# A minibinder against a Bryobacterales TIM barrel

The target was a TIM barrel protein from Bryobacterales, possibly one domain of a longer chain. The site comprised its N-terminal helix and a patch of loops, short helices and barrel strands.

Target sequence: MTRKDFLVSAAAMPAVLSAQSTEQKVQRKNRIKQGVCGGVFGRNMPFEERAKQAARLGAHCYDLTQPEQWPILKKYGLVPNMTAGGGKLTDACNDKTLHDAIRAQFKENLPRAKKEGIPNVITFSGNRRGKSDEEGMDNCLLVLKDVIKLAEDNEVTICMELLNSKVDHKDYQCDHAKWGVELCKRVGSPRFKLLYDIYHMQIMEGDIIRTIRDNIQYFGHFHTAGNPGRHQFDDTQEMNYKGIAQAIVDTGYTGYMSHEYSPSQGKDPIATLDEMMRICDV

The starting 94-residue minibinder: GPEEAKKLVKKMKKKMKKIVKEIKKNGINPKLVKKVKKLFREQLKDFVEEFGDDLDEEDIKLFMSAFMIILTELIENDPDDDNPDSSKILIQLQ

A model of the two together, with the target as the first chain:
């Protein structure tokens, strides 16, 4: 065994071959380009099988992956999406002491995203740590203004995620659409937008369809999940995702919407994802 | 050979699982980043001892890729973790 044979073999090592699939590709209307985050497949599914099933079910993109996973995604015709931009969830754009590092991350990640055909990269506000809305916005604006030209030149969109600070991400700053939209207005570029995470925004403020209609120009991507529980959209959750998906389509939105839930115990993850995508395929 | 490769990979996976549990328990912090970098260097040393010390830049790049793929798989396929935000751990490791 040569060194390169070992390295290639180790890179493929998690591949316990799944049974050969005879399952047919699912046809979708595709008025909305649906994608996935890995959690929808539950636990104990190898990454290549996740990519294969996502593509078969009609997904267009696969969010939140590492560069080493991108060749596998492309093998199955999936767009890597919402890949790393700059900052960490809790320590990011609102902290001026991190701006040198964040600029360096964007300088690496934005040209790489263009090279790899990645349309969107993710960033975060960080936690407030006592910062007012105004101070946090001013700080985020400083670093975003420094990198936005690079995003424009590479035709890659930077999306800051809206997250809930009530339940899952205590102290997170970008936790209301109004704040995030104002930041987008101040950055003043079509290459800075929000990841409107529907699950998180239901927890914080609700009024989902009106918020989407009023602000669609500032939304570059969507994430879904049921609330409560962050599971599939079944009878245990409160949101009408068929209606939400129709509202997104009605705006003329041309981006992606990715599912980011964990299937409930006992559910078949593949059958569940197929149903979620069917509900949203308006 | 093939048995030595399997043994090396199994050893690497075992050490990575400990780091994955720590990541999920404590989040990503500078001490953890140091531990991940230390594990990478130790695993690279073990690889060089087993397969020779004439690694070029492409060999090291392939080793980094293999290391990251295994680590990623362990994070995503953790049976004790059903949190959808675990994929954001992967982003934060970059």
């Amino acid at each position: 065994m040569t060194r390169k044979d070992f390295l290639v073999s180790a890179a493929a090592m998690p591949a316990v071959l799944s049974a050969q699939s005879t399952e047919q590709k699912v046809q979708r209307k595709n008025r909305i380009k649906q994608g996935v985050c890995g959690g929808v497949f539950g636990r104990n599914m190898p990454f290549e099988e996740r990519a294969k099933q996502a593509a078969r079910l009609g997904a267009h993109c696969y969010d939140l992956t590492q560069p080493e996973q991108w060749p596998i995604l492309k093998k199955y015709g999936l767009v890597p999406n919402m890949t790393a931009g700059g900052g960490k969830l809790t320590d990011a754009c609102n902290d001026k002491t991190l701006h040198d590092a964040i600029r360096a991350q964007f300088k690496e990640n934005l040209p790489r995203a263009k090279k790899e055909g990645i349309p969107n990269v993710i960033t975060f506000s960080g936690n407030r740590r006592g910062k007012s809305d105004e101070e946090g916005m001013d700080n985020c604006l400083l670093v975003l203004k420094d990198v936005i030209k690079l995003a424009e030149d590479n035709e890659v969109t930077i999306c800051m995620e809206l997250l809930n600070s009530k339940v899952d991400h205590k102290d997170y700053q970008c936790d209301h659409a109004k704040w995030g939209v104002e930041l987008c207005k101040r950055v003043g570029s079509p290459r800075f937008k929000l990841l409107y995470d529907i699950y998180h925004m239901q927890i914080m403020e609700g009024d989902i369809i009106r918020t989407i209609r009023d602000n669609i120009q500032y939304f570059g991507h969507f994430h879904t999940a049921g609330n409560p529980g962050r599971h599939q959209f079944d009878d245990t959750q409160e949101m009408n995702y068929k209606g939400i998906a129709q509202a997104i389509v009605d705006t003329g939105y041309t981006g992606y919407m990715s599912h980011e839930y964990s299937p409930s115990q006992g559910k078949d993850p593949i059958a569940t994802l197929d149903e979620m995508m069917r509900i949203c395929d308006v | 050979g093939p048995e030595e490769a399997k043994k090396l990979v199994k050893k690497m996976k075992k050490k990575m699982k400990k780091i994955v549990k720590e990541i999920k328990k404590n989040g990503i912090n500078p001490k953890l980043v140091k531990k991940v970098k230390k594990l990478f260097r130790e695993q690279l040393k073990d690889f060089v001892e087993e397969f020779g010390d004439d690694l070029d830049e492409e060999d090291i790049k392939l080793f980094m890729s293999a290391f990251m793929i295994i680590l990623t798989e362990l994070i995503e396929n953790d049976p004790d973790d059903d949190n959808p935000d675990s994929s954001k751990i992967l982003i934060q490791l970059q």

All structures and binding effects described here were computed, not measured. Each variant was built on, and compared with, the best design so far, called the parent. Substitutions and numbered helices belong to the binder, and the residues they touched belong to the target.

## Helix 3 and its neighbours

The first variant was p.Ile70Leu + p.Glu76Met + p.Asp81Asn + p.Ser87Asp. The starting design had no reliable placement, so the old residues had no assignable contacts. The binder ended up with better predicted binding, and this variant became the parent. Met76 lay against target Gly38, its backbone hydrogen-bonding to Arg50. Asp87 bonded to the Gly38 backbone and touched Leu64, though near the like-charged Glu260. Asn81 grazed Arg43, and Leu70 made no lasting contact. Methionine may suit the exposed surface at a glycine, but no substitution could be credited alone.

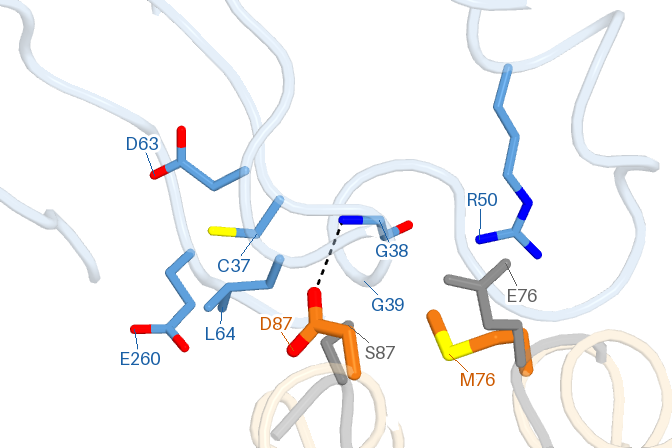
Binder p.Glu76Met and p.Ser87Asp near target Gly38, Arg50, Leu64 and Glu260, with old side chains gray, new ones orange and target residues blue. In every panel, a dashed line is a polar contact in that particular model; the text follows the consensus of the predictions, so the two can differ.

In p.Leu8Val + p.Ser65Lys + p.Gln94Phe, the old leucine had grazed target Phe6, the serine had touched Glu68, and the glutamine had packed and hydrogen-bonded with Gln66. With these applied, predicted binding was enhanced, and all three were kept. Lys65 still touched Glu68, but Val8 and Phe94 had no stable partners, and binder Val9 and Gln92 lost their packing. The contacts did not explain the gain.

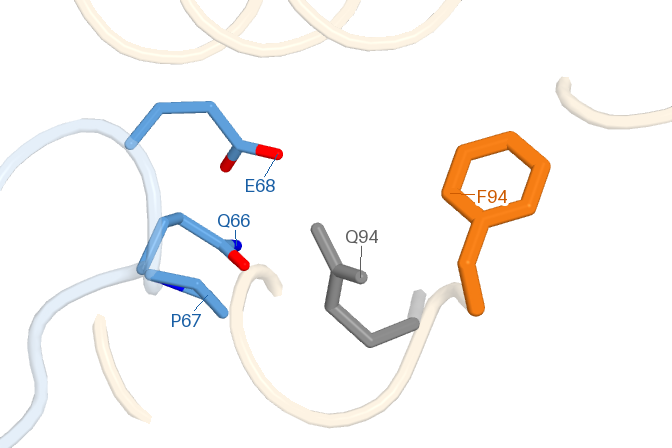
Binder p.Gln94Phe beside target Gln66, Pro67 and Glu68.

Next came p.Asn77Val + p.Asn81Trp. Asn77 had rested on target Arg43 and hydrogen-bonded to Arg50 and the Met45 backbone, while the Asn81 backbone had bonded to Arg43. The pair was a large setback for predicted binding and was dropped. No reliable placement remained. Valine cannot make side-chain hydrogen bonds, and tryptophan might have crowded the loop, so either could have been responsible.

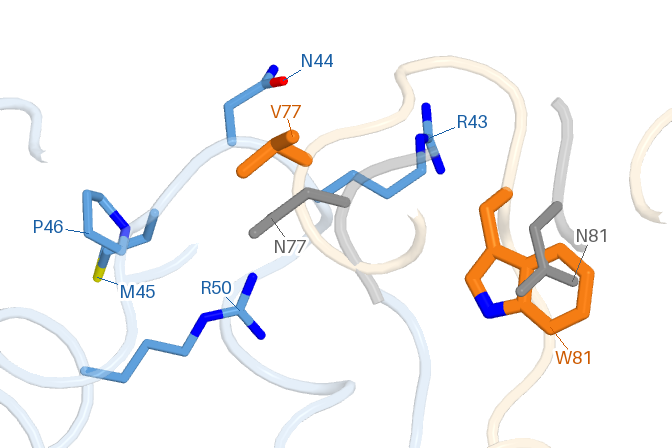
Binder p.Asn77Val and p.Asn81Trp beside target Arg43, Met45 and Arg50.

The variant p.Lys37Glu + p.Met76Glu replaced a lysine with no regular partner and the methionine on target Gly38. The binder ended up binding far worse in the prediction, so the parent stayed. Glu37 made no lasting contact, and Glu76 only brushed Gly42, Arg43, Arg50 and Gln69. Binder Pro84 and Asp85 gained packing, but Glu73 lost its bond to the target Phe47 backbone and Asn77 its packing on Arg43. A carboxylate, costly to strip of water, probably fitted poorly where methionine had lain.

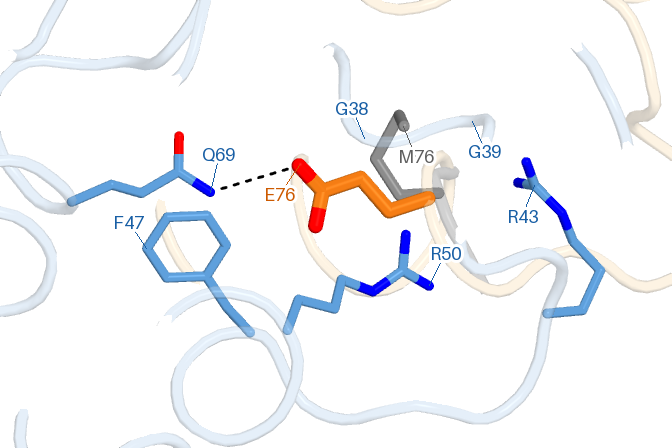
Binder p.Met76Glu among target Gly38, Arg43, Arg50 and Gln69.

In p.Val33Ala + p.Asp82Glu + p.Leu90Asn, the old valine and aspartate had just reached target Lys88 and Arg43, respectively, and the Leu90 backbone had bonded to Gln66. With these applied, predicted binding was greatly reduced, and they were discarded. The binder had no dependable position. Such modest contacts explained little, although losing hydrophobic bulk at 33 and 90 might have loosened the binder's fold.

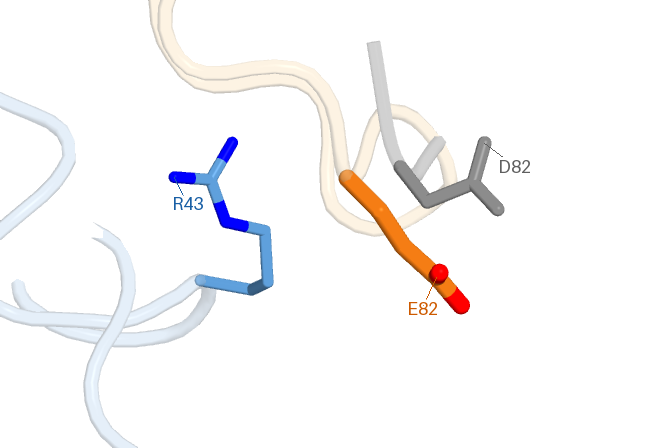
Binder p.Asp82Glu near target Arg43.

Then came p.Lys37Glu + p.Leu70Ile + p.Met76Glu + p.Phe94Gln. Of the old residues, only Met76 had held a steady contact, with target Gly38. Introduced into this binder, the set was a severe setback for modelled binding and was not retained. No convincing complex formed. Glutamate at 76 had now accompanied two large losses, making it a suspect, though both variants also carried Glu37.

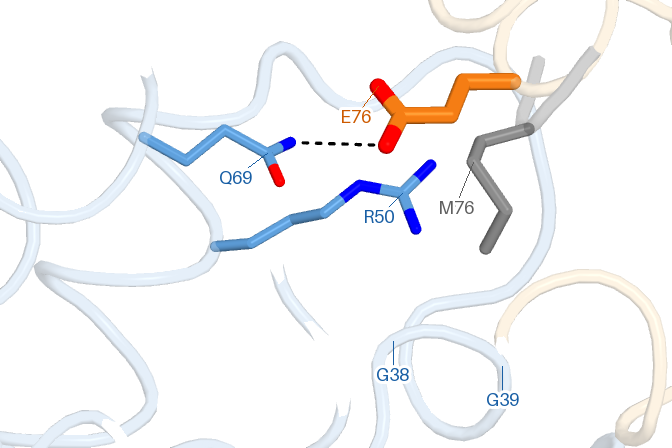
Binder p.Met76Glu near target Gly38, Gly39, Arg50 and Gln69.

## The barrel's charged residues and the N-terminal helix

In p.Ile69Leu + p.Asp85Met, the isoleucine had leaned on target Glu68. The aspartate had hydrogen-bonded to His169 and formed a salt bridge with Arg230, despite lying near Glu260. The binder ended up with far worse predicted binding, leaving the parent unchanged. It could not be placed reliably. Methionine cannot reproduce the aspartate's polar pairings, a plausible cause, although the leucine was not tested alone.

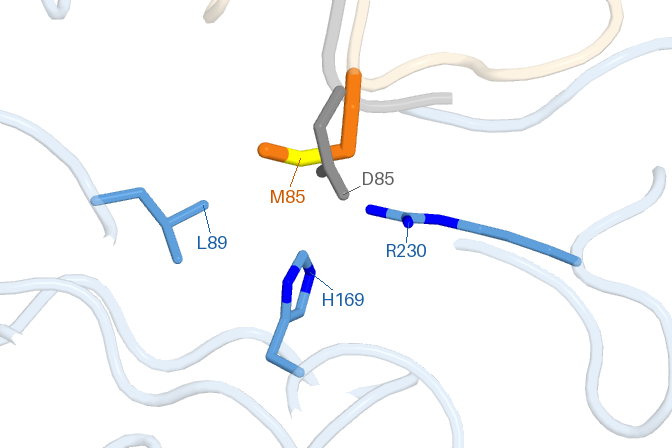
Binder p.Asp85Met beside target Leu89, His169 and Arg230.

The next variant was p.Lys37Glu + p.Ile69Val + p.Lys88Leu. Lys37 had lacked a partner, and Ile69 had touched target Glu68. Binder Lys88 had packed against Leu64 and Leu89 and formed salt bridges with Glu161 and Glu260, close to the positive Arg230. With these applied, binding was predicted to be enhanced, and this became the parent. Val69 kept its contact, and Glu37 had none. Leu88 gave up the salt bridges but retained both leucines and reached Phe124, as did binder Gln92. Hydrophobic packing may have compensated for the lost charge pairs. Glu37 was evidently tolerable, strengthening the case against Glu76.

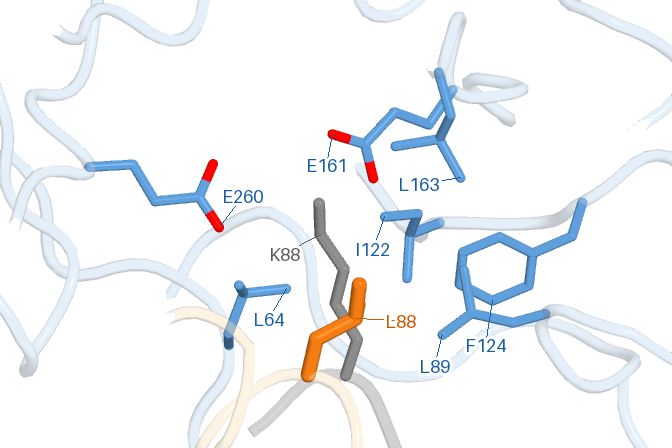
Binder p.Lys88Leu among target Leu64, Leu89, Phe124, Glu161 and Glu260.

In p.Leu55Trp + p.Asp59Glu + p.Leu62Val + p.Pro79Gln, Leu55 had grazed target Arg3, Asp59 had packed and formed a salt bridge with it, Leu62 had touched Leu7, and the Pro79 backbone had bonded to Arg43. Together they were a major setback for predicted binding and were dropped. Yet Trp55 covered Arg3, Phe6 and Leu7, and Glu59 kept the bridge and added Leu7. Val62 added Ala11, and Gln79 added a hydrogen bond to Asn44. These richer contacts did not account for the loss.

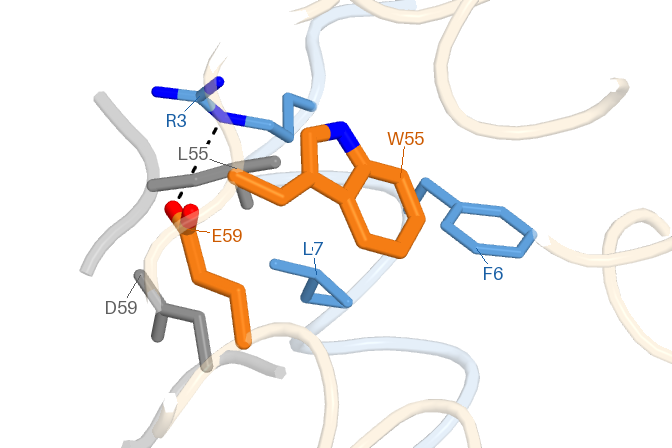
Binder p.Asp59Glu and p.Leu55Trp beside target Arg3, Phe6 and Leu7, with the old binder laid onto the new pose.

## Helix 1 and helix 4

In p.Ala5Ser + p.Met12Leu + p.Leu88Lys, the alanine had brushed target Phe6 and Ser9, the methionine had lacked a partner, and the leucine had touched Leu64, Leu89 and Phe124. The binder ended up binding worse in the model, and the parent stood. Ser5 and Leu12 made no stable contacts. Binder Lys88 regained both glutamate bridges near Arg230 but packed only on Leu64. Either the reduced packing or the helix 1 changes might have been costly.

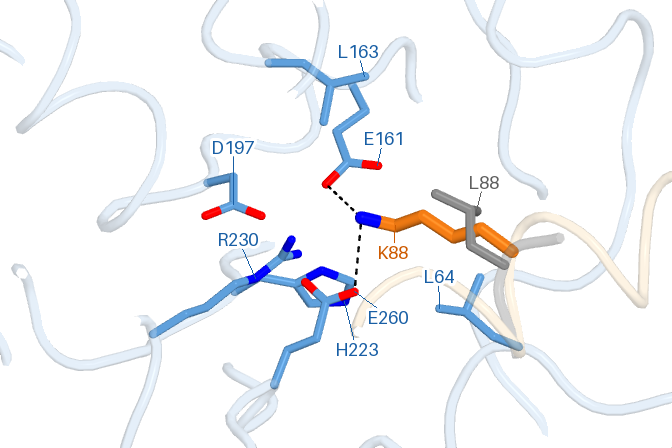
Binder p.Leu88Lys among target Leu64, Glu161, Arg230 and Glu260.

The variant p.Ile23Leu + p.Leu88Lys changed an isoleucine with no steady target contact and the same leucine on Leu64, Leu89 and Phe124. With the pair applied, predicted binding was greatly enhanced, giving a new parent. Binder Lys88 bridged Glu161 and Glu260 while touching both leucines, although Gln92 left Phe124. Leu23 had no partner, but nearby Glu22 now formed a salt bridge with target Lys88, and Lys25 with target Asp91. Leu23 may have repositioned helix 1. Since p.Leu88Lys accompanied both a loss and a gain, its value apparently depended on the rest of the binder.

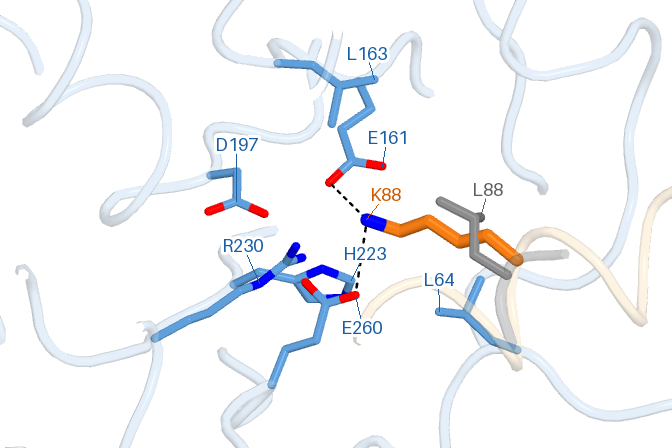
Binder p.Leu88Lys near target Leu64, Glu161, Asp197, His223 and Glu260.

## The target's loops and flanking surfaces

In p.Glu50Gln + p.Asn77Asp, the glutamate had touched target Phe6. Asn77 had rested on Arg43 and hydrogen-bonded to Arg50 and the Asn44 and Met45 backbones. The pair was a large setback for computed binding and was discarded. No trustworthy placement emerged. Aspartate, like valine earlier, lacks asparagine's hydrogen-bond donor, which may matter beside target backbone, though neither replacement was tested alone.

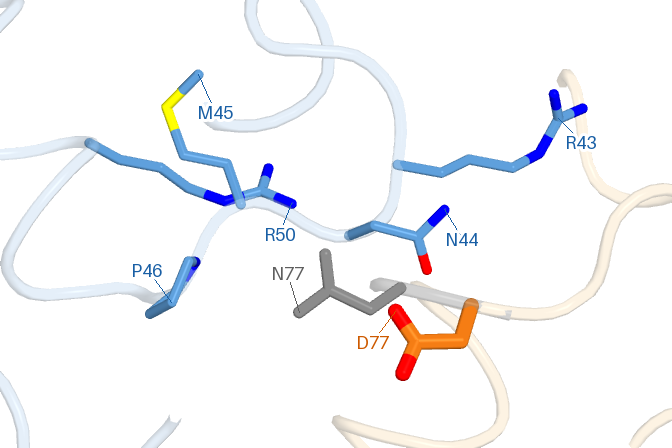
Binder p.Asn77Asp beside target Arg43, Asn44, Met45 and Arg50.

In p.Leu70Arg + p.Asp87Pro, the leucine had packed against target Ala10 and Ala11, and the aspartate against Leu64, near Glu260. The binder ended up with about the same predicted binding, so the parent was retained. Arg70 touched only Ala11, and Pro87 kept Leu64 without the charge repulsion. The binder's Asp82 backbone gained a bond to Ser262, while Asn81 lost its bond to Arg43. Gains and losses may have cancelled.

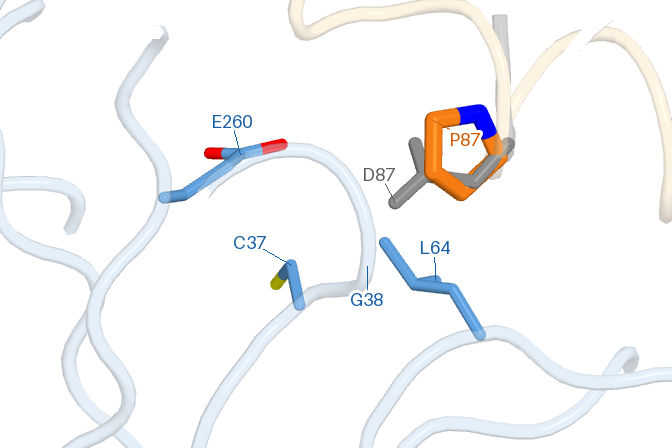
Binder p.Asp87Pro near target Gly38, Leu64 and Glu260.

In p.Asp59Glu + p.Asp82Gln + p.Asp87Val + p.Lys88Tyr, the three aspartates had respectively bridged target Arg3, grazed Arg43 and touched Leu64. The lysine had contacted both leucines and both glutamates. With these applied, predicted binding was sharply reduced, and the parent remained. The binder had no reliable position. Tyrosine may have been too bulky for a space that accepted lysine or leucine, but Glu59 had also appeared in an earlier large loss.

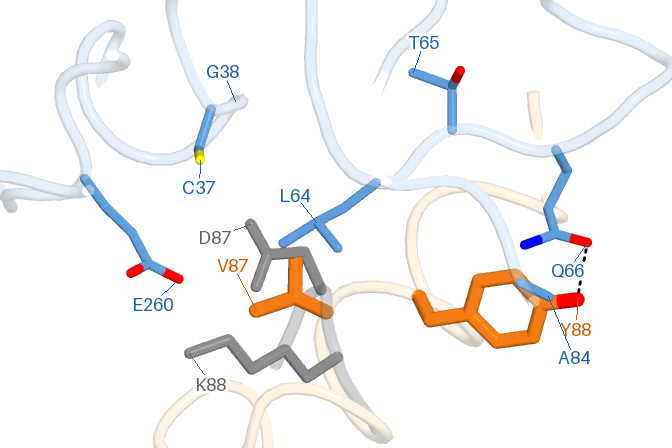
Binder p.Lys88Tyr and p.Asp87Val near target Gly38, Leu64, Gln66 and Glu260.

## The whole interface

The best design was the p.Ile23Leu + p.Leu88Lys variant, with a confidently modelled interface and far better predicted binding than the start.

Its sequence: GPEEAKKVVKKMKKKMKKIVKELKKNGINPKLVKKVEKLFREQLKDFVEEFGDDLDEEDIKLFMKAFMVLLTELIMNDPDNDNPDSDKILIQLF

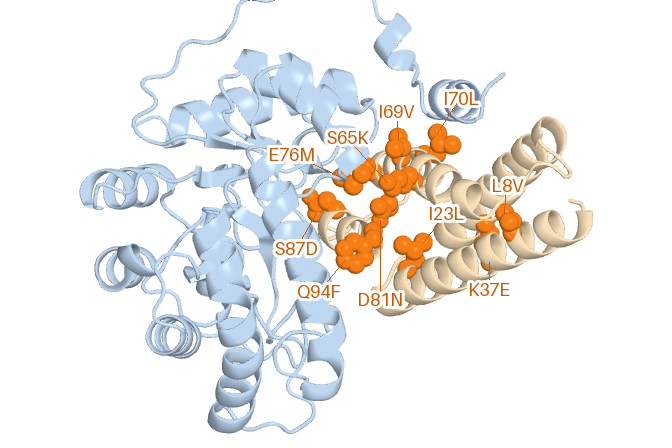
The final complex, with the target pale blue, the binder pale orange and side chains differing from the start as orange spheres.

The predictions favored hydrophobic cover for the target's N-terminal helix, supplied by binder Phe47, Phe51, Leu62 and Ala66 around Arg3, Phe6 and Leu7, with Asp59 pairing with Arg3. Centrally, they favored methionine at 76 against target Gly38 and asparagine at 77, whose amide can both donate and accept hydrogen bonds.

Over the barrel, the preferred design placed Asp85 against target His169 and Arg230, and Ile91 against Leu64, Thr65 and Ala84. Position 88 accepted leucine, but the best model used lysine to combine packing with bridges to Glu161 and Glu260. Binder Glu22 and Lys25 complemented target Lys88 and Asp91, while positions 70 and 87 appeared more forgiving.

The predictions argued against glutamate at 76, replacing Asn77 or Asp85, tyrosine at 88 and extra bulk at 55 or 81, although each warning came from substitutions made in combination.